# Fitting a nanobody to an SRPBCC family protein

How does a binder grip a surface where greasy side chains lie among polar groups? Burying hydrocarbon is usually favorable, but a polar group stripped of water needs a new partner. That is the problem posed by our target, an SRPBCC family protein from Chloroflexota. Every structure and binding effect described here is computed, not measured.

The target: MATLSGTTLINKPVDMVFSFITNAENHKAWQPMLKEAKVTPPGPIGVGSTYIYTTEVMGRRIETKMQVSRFEQNCLWAFKTIGVPQPVETVYAFQPEANATRLTITMEVPAGAYPAAAEAMIKQQMQKSLEDQGKQLKSILEK

The starting nanobody: DVQLVESGGGLVQPGGSLRLSCAASESIASIFVMAWYRQGPGEQRELVAVILNNGGAAYADSVKGRFTISRDNAKNMVYLLMSNLRPEDTAVYYCNRNDNDPWGQGTQVTVSS

The predicted pose of the binder on its target:
Amino acid sequence: MATLSGTTLINKPVDMVFSFITNAENHKAWQPMLKEAKVTPPGPIGVGSTYIYTTEVMGRRIETKMQVSRFEQNCLWAFKTIGVPQPVETVYAFQPEANATRLTITMEVPAGAYPAAAEAMIKQQMQKSLEDQGKQLKSILEK
Amino acid sequence: DVQLVESGGGLVQPGGSLRLSCAASESIASIFVMAWYRQGPGEQRELVAVILNNGGAAYADSVKGRFTISRDNAKNMVYLLMSNLRPEDTAVYYCNRNDNDPWGQGTQVTVSS
Repeated sequence: MATLSGTTLINKPVDMVFSFITNAENHKAWQPMLKEAKVTPPGPIGVGSTYIYTTEVMGRRIETKMQVSRFEQNCLWAFKTIGVPQPVETVYAFQPEANATRLTITMEVPAGAYPAAAEAMIKQQMQKSLEDQGKQLKSILEK
Repeated sequence: DVQLVESGGGLVQPGGSLRLSCAASESIASIFVMAWYRQGPGEQRELVAVILNNGGAAYADSVKGRFTISRDNAKNMVYLLMSNLRPEDTAVYYCNRNDNDPWGQGTQVTVSS
């Protein structure tokens, strides 16, 4: 099991940060290699809403489905991969701090999705990815 | 299950370079991690490098700065570029994606003057 988290302070109000991050239309702006994102069913995001991501990784198109597992307006947005034997869960937690938002992104990768001997290297790489995503979100939202 | 076949090994002098290849029978684009291992004479198999599906890579300390792992999704290939080879890099090299897959036959790398 590999569990990693990264925290970023974004100098924007929590409702602005939350609405930007949970809107599938915006996901291409900060998620690497993402070409298309759709949500089904149409309408407000809630538990059970499904994101359908199309990514291009090294010249190949891949479709991934993630389902919202937890949702608390302006506080928490979590989702997990579906249709795979080893689901990966990602949790976005939003804490208001005056006129800013402390964003914590946590990823949990179950055992069996990677070689056990590689756990330390995977944690290092995932930590870098979470930090990079946080910096990208801060840059976009503070413009 | 994905079948993985290693190739590209050989005899090389110290300081030389080799590129190992790992050919997959199916698409590797959805595989979260691909890894290279090696097993020297009388030694346990050790992890050498990993590459994640987002392209991020990490290395064992013994090979950092000398080895580069990469992947080519169009060809379903994973590579290990080995530079500045040393006699202690002599081993059979294997690729794998998780603990549940059987090990292939590997590819022998011998570094000797």

Numbering runs sequentially along each chain, not by an antibody scheme. Each round changes the best binder so far, which we call the template, and changes carry forward only when they improve on it.

## 1. F32->Y/A35->L

We begin in the binder's first loop, CDR1. F32 rests on target V109 and I122, while A35 grazes target P115. The variant is inferior by the score. It has no reliable pose, so we cannot tell whether the added hydroxyl or the bulkier leucine is responsible.

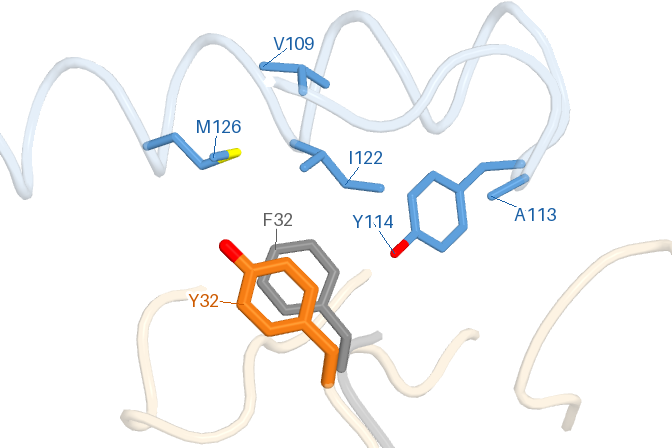
F32->Y near target V109 and I122, with the old side chain gray, the new one orange and target residues blue. The close-ups each come from a single predicted structure, whose polar contacts are dashed; the text counts only contacts that most of the models share.

## 2. S27->Q

Binder S27, also in CDR1, has no lasting contact with the target. With glutamine, predicted affinity is essentially unchanged, and we keep the template. The longer side chain just reaches target R60, apparently too lightly to matter.

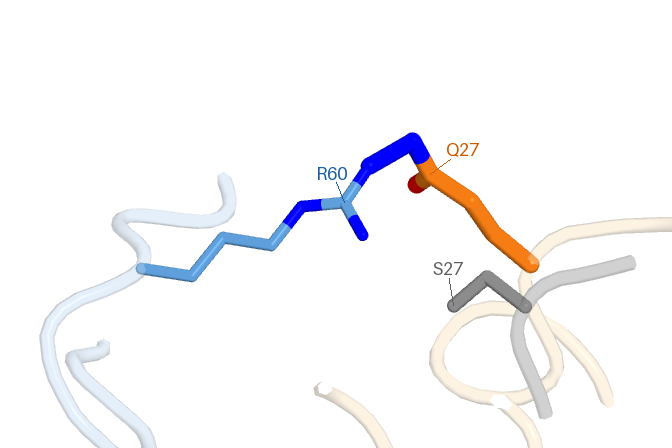
S27->Q beside target R60.

## 3. N54->L/G56->A

In CDR2, N54 brushes target M33 and S129, and G56 brushes target Q125. The pair is predicted to improve binding and gives us a new template. L54 lies against target T55 and A56 against Q125, while binder F32 trades target I122 for A113. Added nonpolar surface probably firms up loose contacts, though we cannot divide the credit.

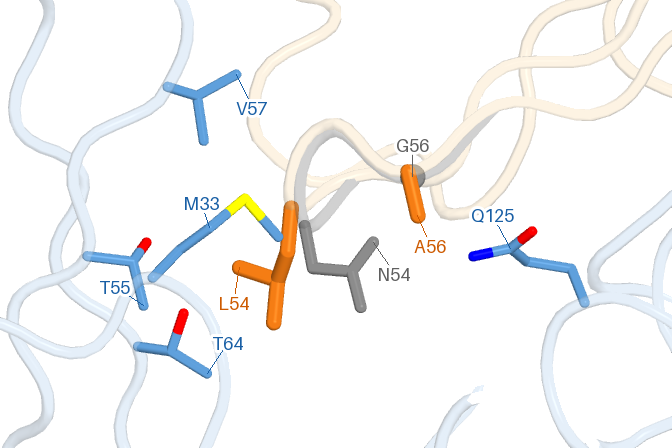
N54->L/G56->A near target T55 and Q125, with the old binder laid onto the new pose.

## 4. S30->T/V33->M/A58->I

In CDR1, S30 skims target V84 and P85, and V33 sits against target Y114, P115 and I122. A58, in CDR2, meets target M121. Predicted affinity decreases.

T30 now presses on V84, and I58 spans M121, I122 and Q125. However, M33 lacks the I122 contact, and binder V50 loses M121. The larger side chains may displace existing packing.

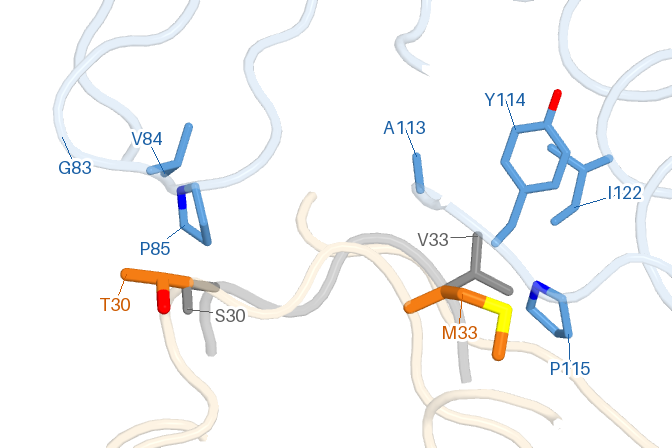
V33->M and S30->T near target V84, Y114, P115 and I122.

## 5. S30->N/L54->D

Binder S30 lies lightly against target V84 and P85, and L54 rests on target T55. This combination is predicted to impair binding. N30 settles on V84, but D54 gives up the packing on T55 and only grazes target M33 and V57. A carboxylate may be poorly suited to those nonpolar neighbors, although its effect is not isolated.

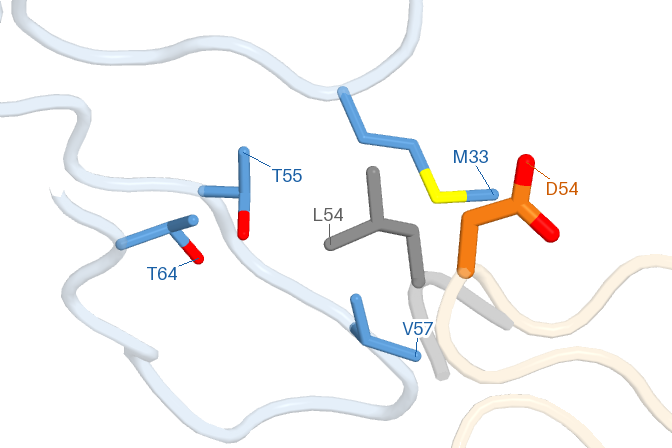
L54->D among target M33, T55 and V57.

## 6. V33->I/V50->L/D99->I

Binder V33 contacts target Y114, P115 and I122, and V50 in CDR2 contacts target M121. D99, in CDR3, lies against target P115 and A116 and hydrogen-bonds to the A116 backbone. Predicted affinity falls sharply, and no dependable pose emerges. Isoleucine cannot supply aspartate's side-chain hydrogen bond, and enlarging both valines may add crowding.

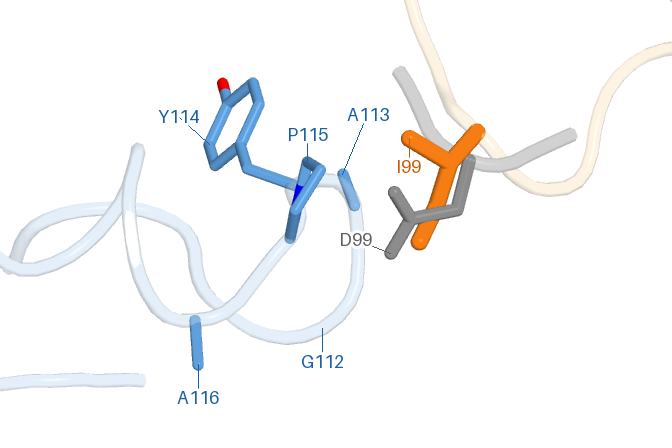
D99->I beside target P115 and A116.

## 7. V33->M/N98->F

Binder V33 sits on target Y114, P115 and I122, while N98 in CDR3 skirts target G112, Y114 and P115. By the score, the variant is far inferior. Its placement is uncertain, so crowding against this target loop is only a guess.

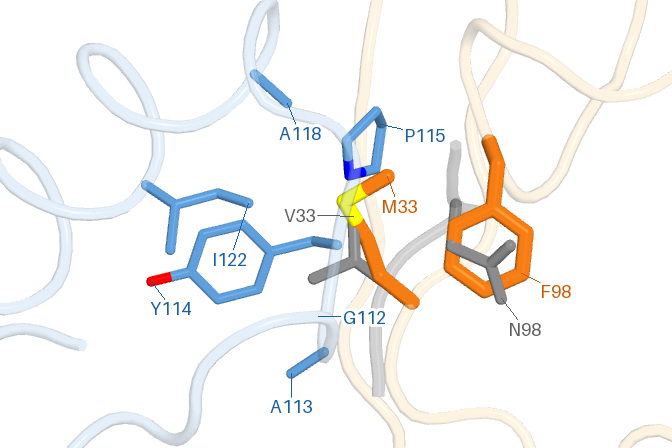
V33->M/N98->F near target G112, Y114, P115 and I122.

## 8. F32->T

The ring of binder F32 lies against target V88, V109 and A113. Threonine is predicted to impair binding severely, leaving no trustworthy pose. With just one change, the inference is cleaner: a small, partly polar side chain probably cannot cover this hydrophobic patch.

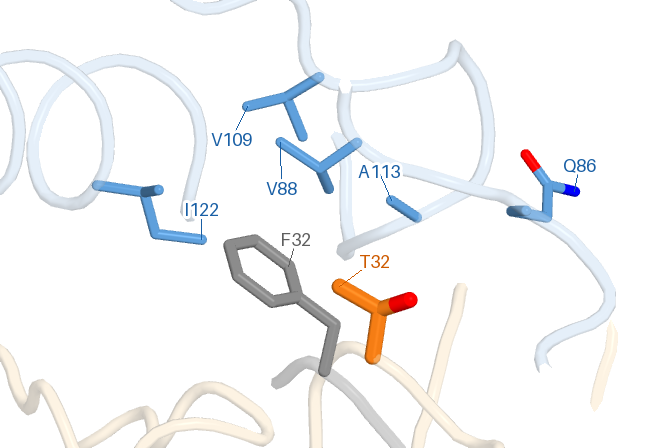
F32->T facing target V88, V109 and A113.

## 9. D99->Y

Binder D99 touches target P115 and A116 and bonds to the A116 backbone. Predicted affinity drops steeply, and the complex cannot be modelled with confidence. Backbone NH groups at the start of a helix, where A116 sits, often welcome a short carboxylate. Neither tyrosine nor the earlier isoleucine would readily fill that role.

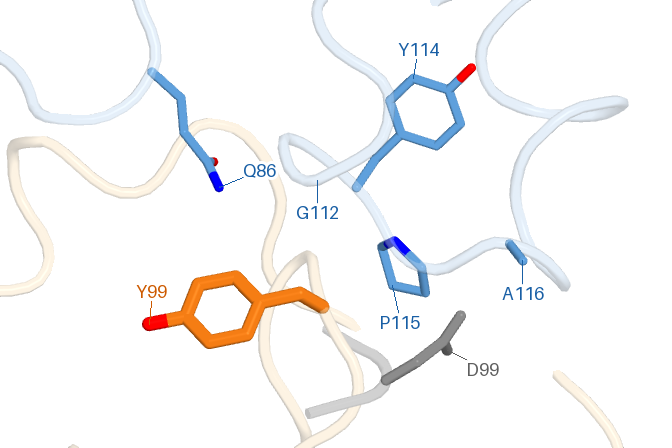
D99->Y beside target Y114, P115 and A116.

## 10. S30->G

Binder S30 makes only glancing contact with target V84 and P85. The glycine variant is superior by the score and becomes the template.

G30 itself merely brushes V84. Elsewhere, binder F32 regains target I122 and L54 forms a backbone hydrogen bond with target T55, although binder R19 approaches the like-charged target R60. Glycine may give CDR1 room to settle, which the threonine and asparagine tried here would not.

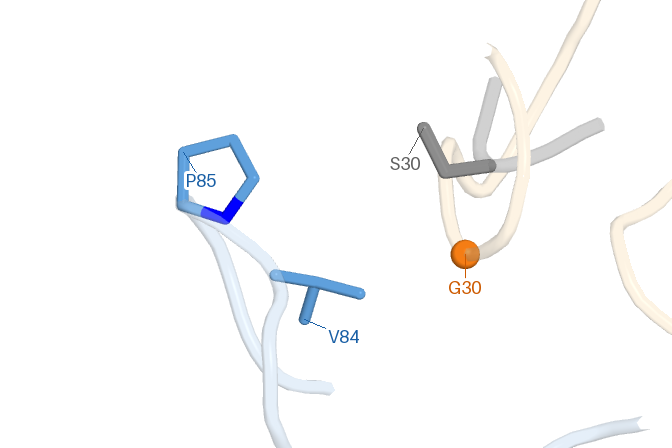
S30->G near target V84 and P85.

## 11. L54->E/Y59->L

Binder L54 now rests on target T55, T64 and M66, with its backbone bonded to T55. Y59, in CDR2, grazes target M121. Predicted affinity holds about level, so the template stays.

E54 keeps the backbone bond but loses the packing, L59 still grazes M121, and binder V33 loses target P115. The contacts do not explain why these losses are tolerated, but charge at 54 is evidently not ruled out.

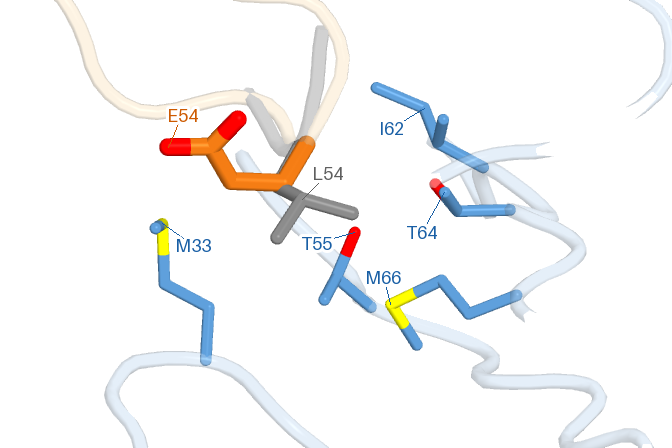
L54->E near target T55, T64 and M66.

## 12. F32->Y/N53->G/G55->Q

Binder F32 reaches target V88, V109, A113, Y114, I122 and M126. In CDR2, N53 skims target I62, T64 and T81, and G55 skims target M33, V57 and I62. The variant is far inferior by the score and has no credible pose. Adding one glycine and removing another could reshape CDR2, but the tyrosine may also contribute.

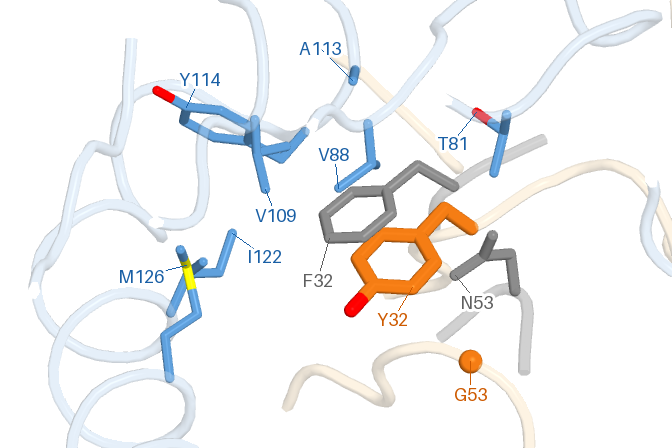
F32->Y and N53->G near target T81, V88, V109 and I122.

## 13. F32->Y

Here a hydroxyl alone is added to binder F32, in its broad hydrophobic patch on the target. Predicted affinity decreases. Y32 retains target V88, V109 and A113 but loses Y114, I122 and M126. Binder L52 also loses target I122, and L54 loses M66. In this template, accommodating the hydroxyl seems to loosen the surrounding fit.

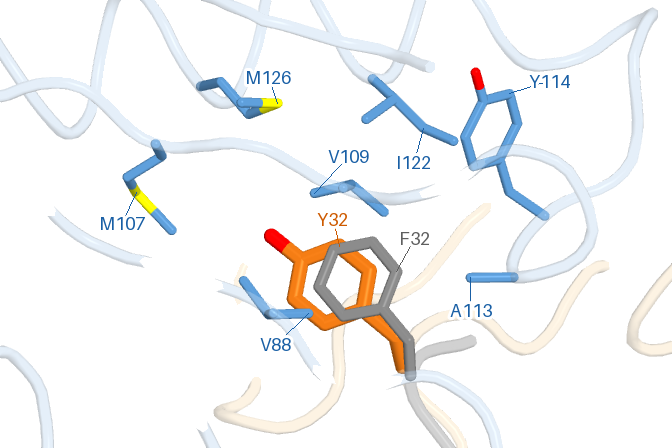
F32->Y among target V88, V109, A113, I122 and M126.

## 14. F32->Y/A58->S/Y59->F

The same change at binder F32 now comes with two in CDR2, where A58 rests on target M121 and Y59 grazes it. Predicted affinity increases greatly, and all three changes enter the template.

Y32 contacts only target V88 and V109, and F59 still grazes M121. S58 keeps M121 and adds a hydrogen bond to target Q125, which also gains a backbone bond from binder A57 and packing from L52. Since tyrosine alone was inferior, the gain depends on the CDR2 pair. The network around Q125 is a likely reason, but serine is not tested separately.

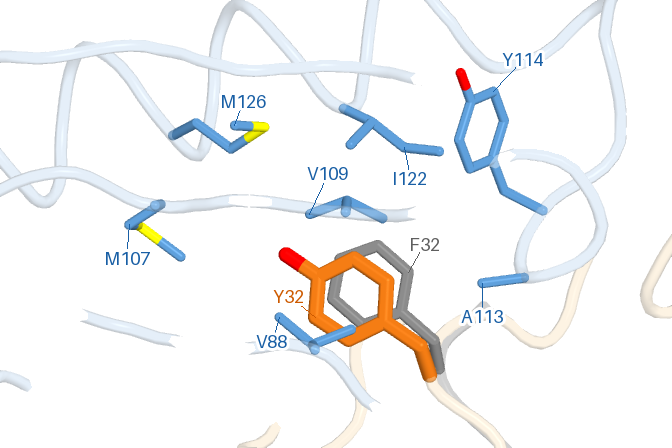
F32->Y among target V88, M107, V109 and I122.

## 15. Y32->V/V50->L/F59->S

Binder Y32 covers target V88 and V109, while V50 presses on target M121 and F59 brushes it. These changes are predicted to impair binding heavily, and the pose is unresolved. Losing the ring at 32 echoes round 8, and leucine at 50 echoes round 6, but any of the three could matter.

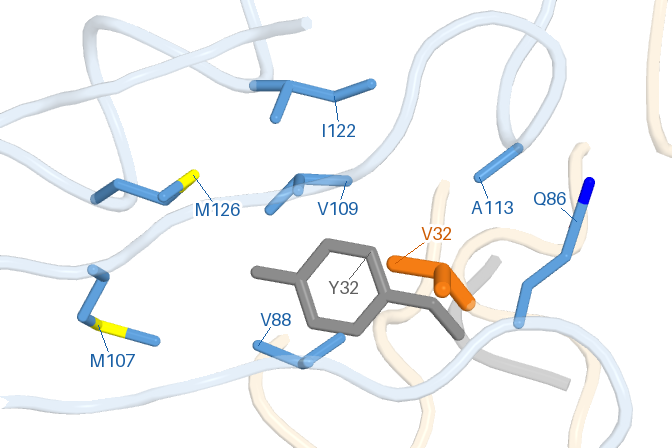
Y32->V facing target V88 and V109.

## 16. V33->P/L54->G/S58->N

Binder V33 meets target Y114, P115 and I122. L54 lies across target Y53, T55, T64 and M66, and S58 touches target M121 while bonding to Q125. Predicted affinity decreases greatly, with no convincing pose. Proline restricts the backbone, glycine removes packing surface, and asparagine shifts the polar group, so several anchors may fail together.

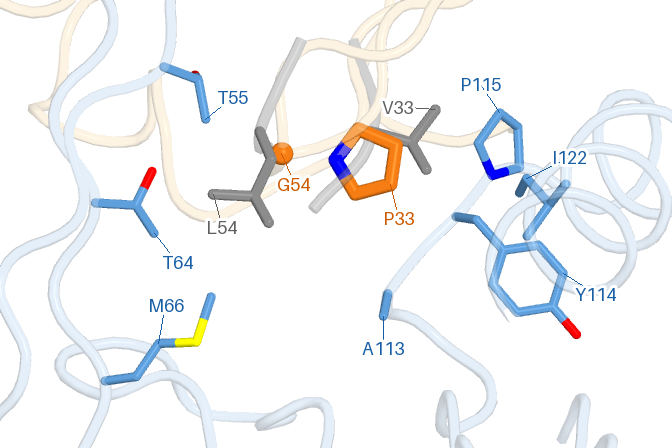
L54->G and V33->P near target T55, M66, Y114 and P115, with the variant laid onto the earlier design's pose.

## 17. Y32->F/L54->Y/N98->D

Binder Y32 sits on target V88 and V109, L54 on the target strands around T55, and N98 lightly on target G112, Y114 and P115. The result is far inferior by the score.

F32 adds target A113, and D98 only brushes P115. Y54 keeps the backbone bond to T55 but packs on target M33 instead of the strands. Binder N53 and N73 lose their hydrogen bonds to target T64 and E63, and L52 trades Q125 for I122. The larger ring at 54 may disturb strand recognition, though it does not act alone.

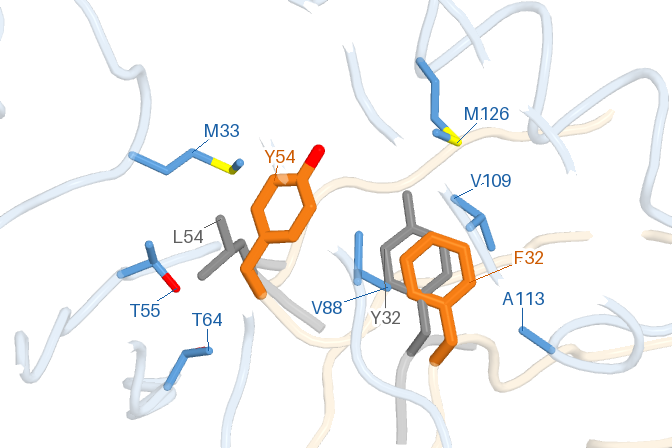
L54->Y and Y32->F near target M33, T55, V88 and V109.

## What this target wants

The best design comes from round 14 and carries S30->G/F32->Y/N54->L/G56->A/A58->S/Y59->F. Its predicted affinity is far above the start, and its interface is modelled with confidence.

Its sequence: DVQLVESGGGLVQPGGSLRLSCAASESIAGIYVMAWYRQGPGEQRELVAVILNLGAASFADSVKGRFTISRDNAKNMVYLLMSNLRPEDTAVYYCNRNDNDPWGQGTQVTVSS

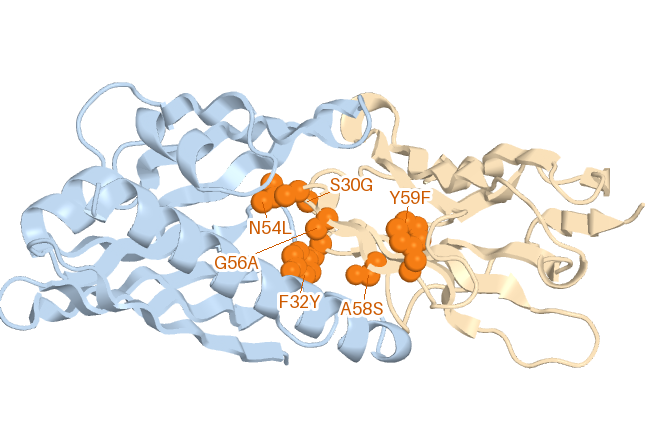
The final complex, with the target pale blue, the binder pale orange and side chains that differ from the start as orange spheres.

In CDR1, the predictions favor glycine at binder position 30, an aromatic ring at 32 against target V88 and V109, and valine at 33 against target Y114, P115 and I122. Tyrosine at 32 appears in an improved design only alongside S58 and F59.

In CDR2, they favor leucine at 54 on the target strands, compact V50 on target M121, and a small hydrogen-bonding residue at 58 for target Q125. In CDR3, they favor D99 at the backbone of target A116. The binder's framework contributes too: L47 rests on target A118 and M121, while S70, D72 and Y79 meet target R60 through a hydrogen bond, a salt bridge and packing.

The predictions argue most directly against shrinking residue 32 or replacing D99 with a bulky side chain. Extra bulk at 33, 50 or 98 also looks unfavorable, though that evidence comes only from combined changes.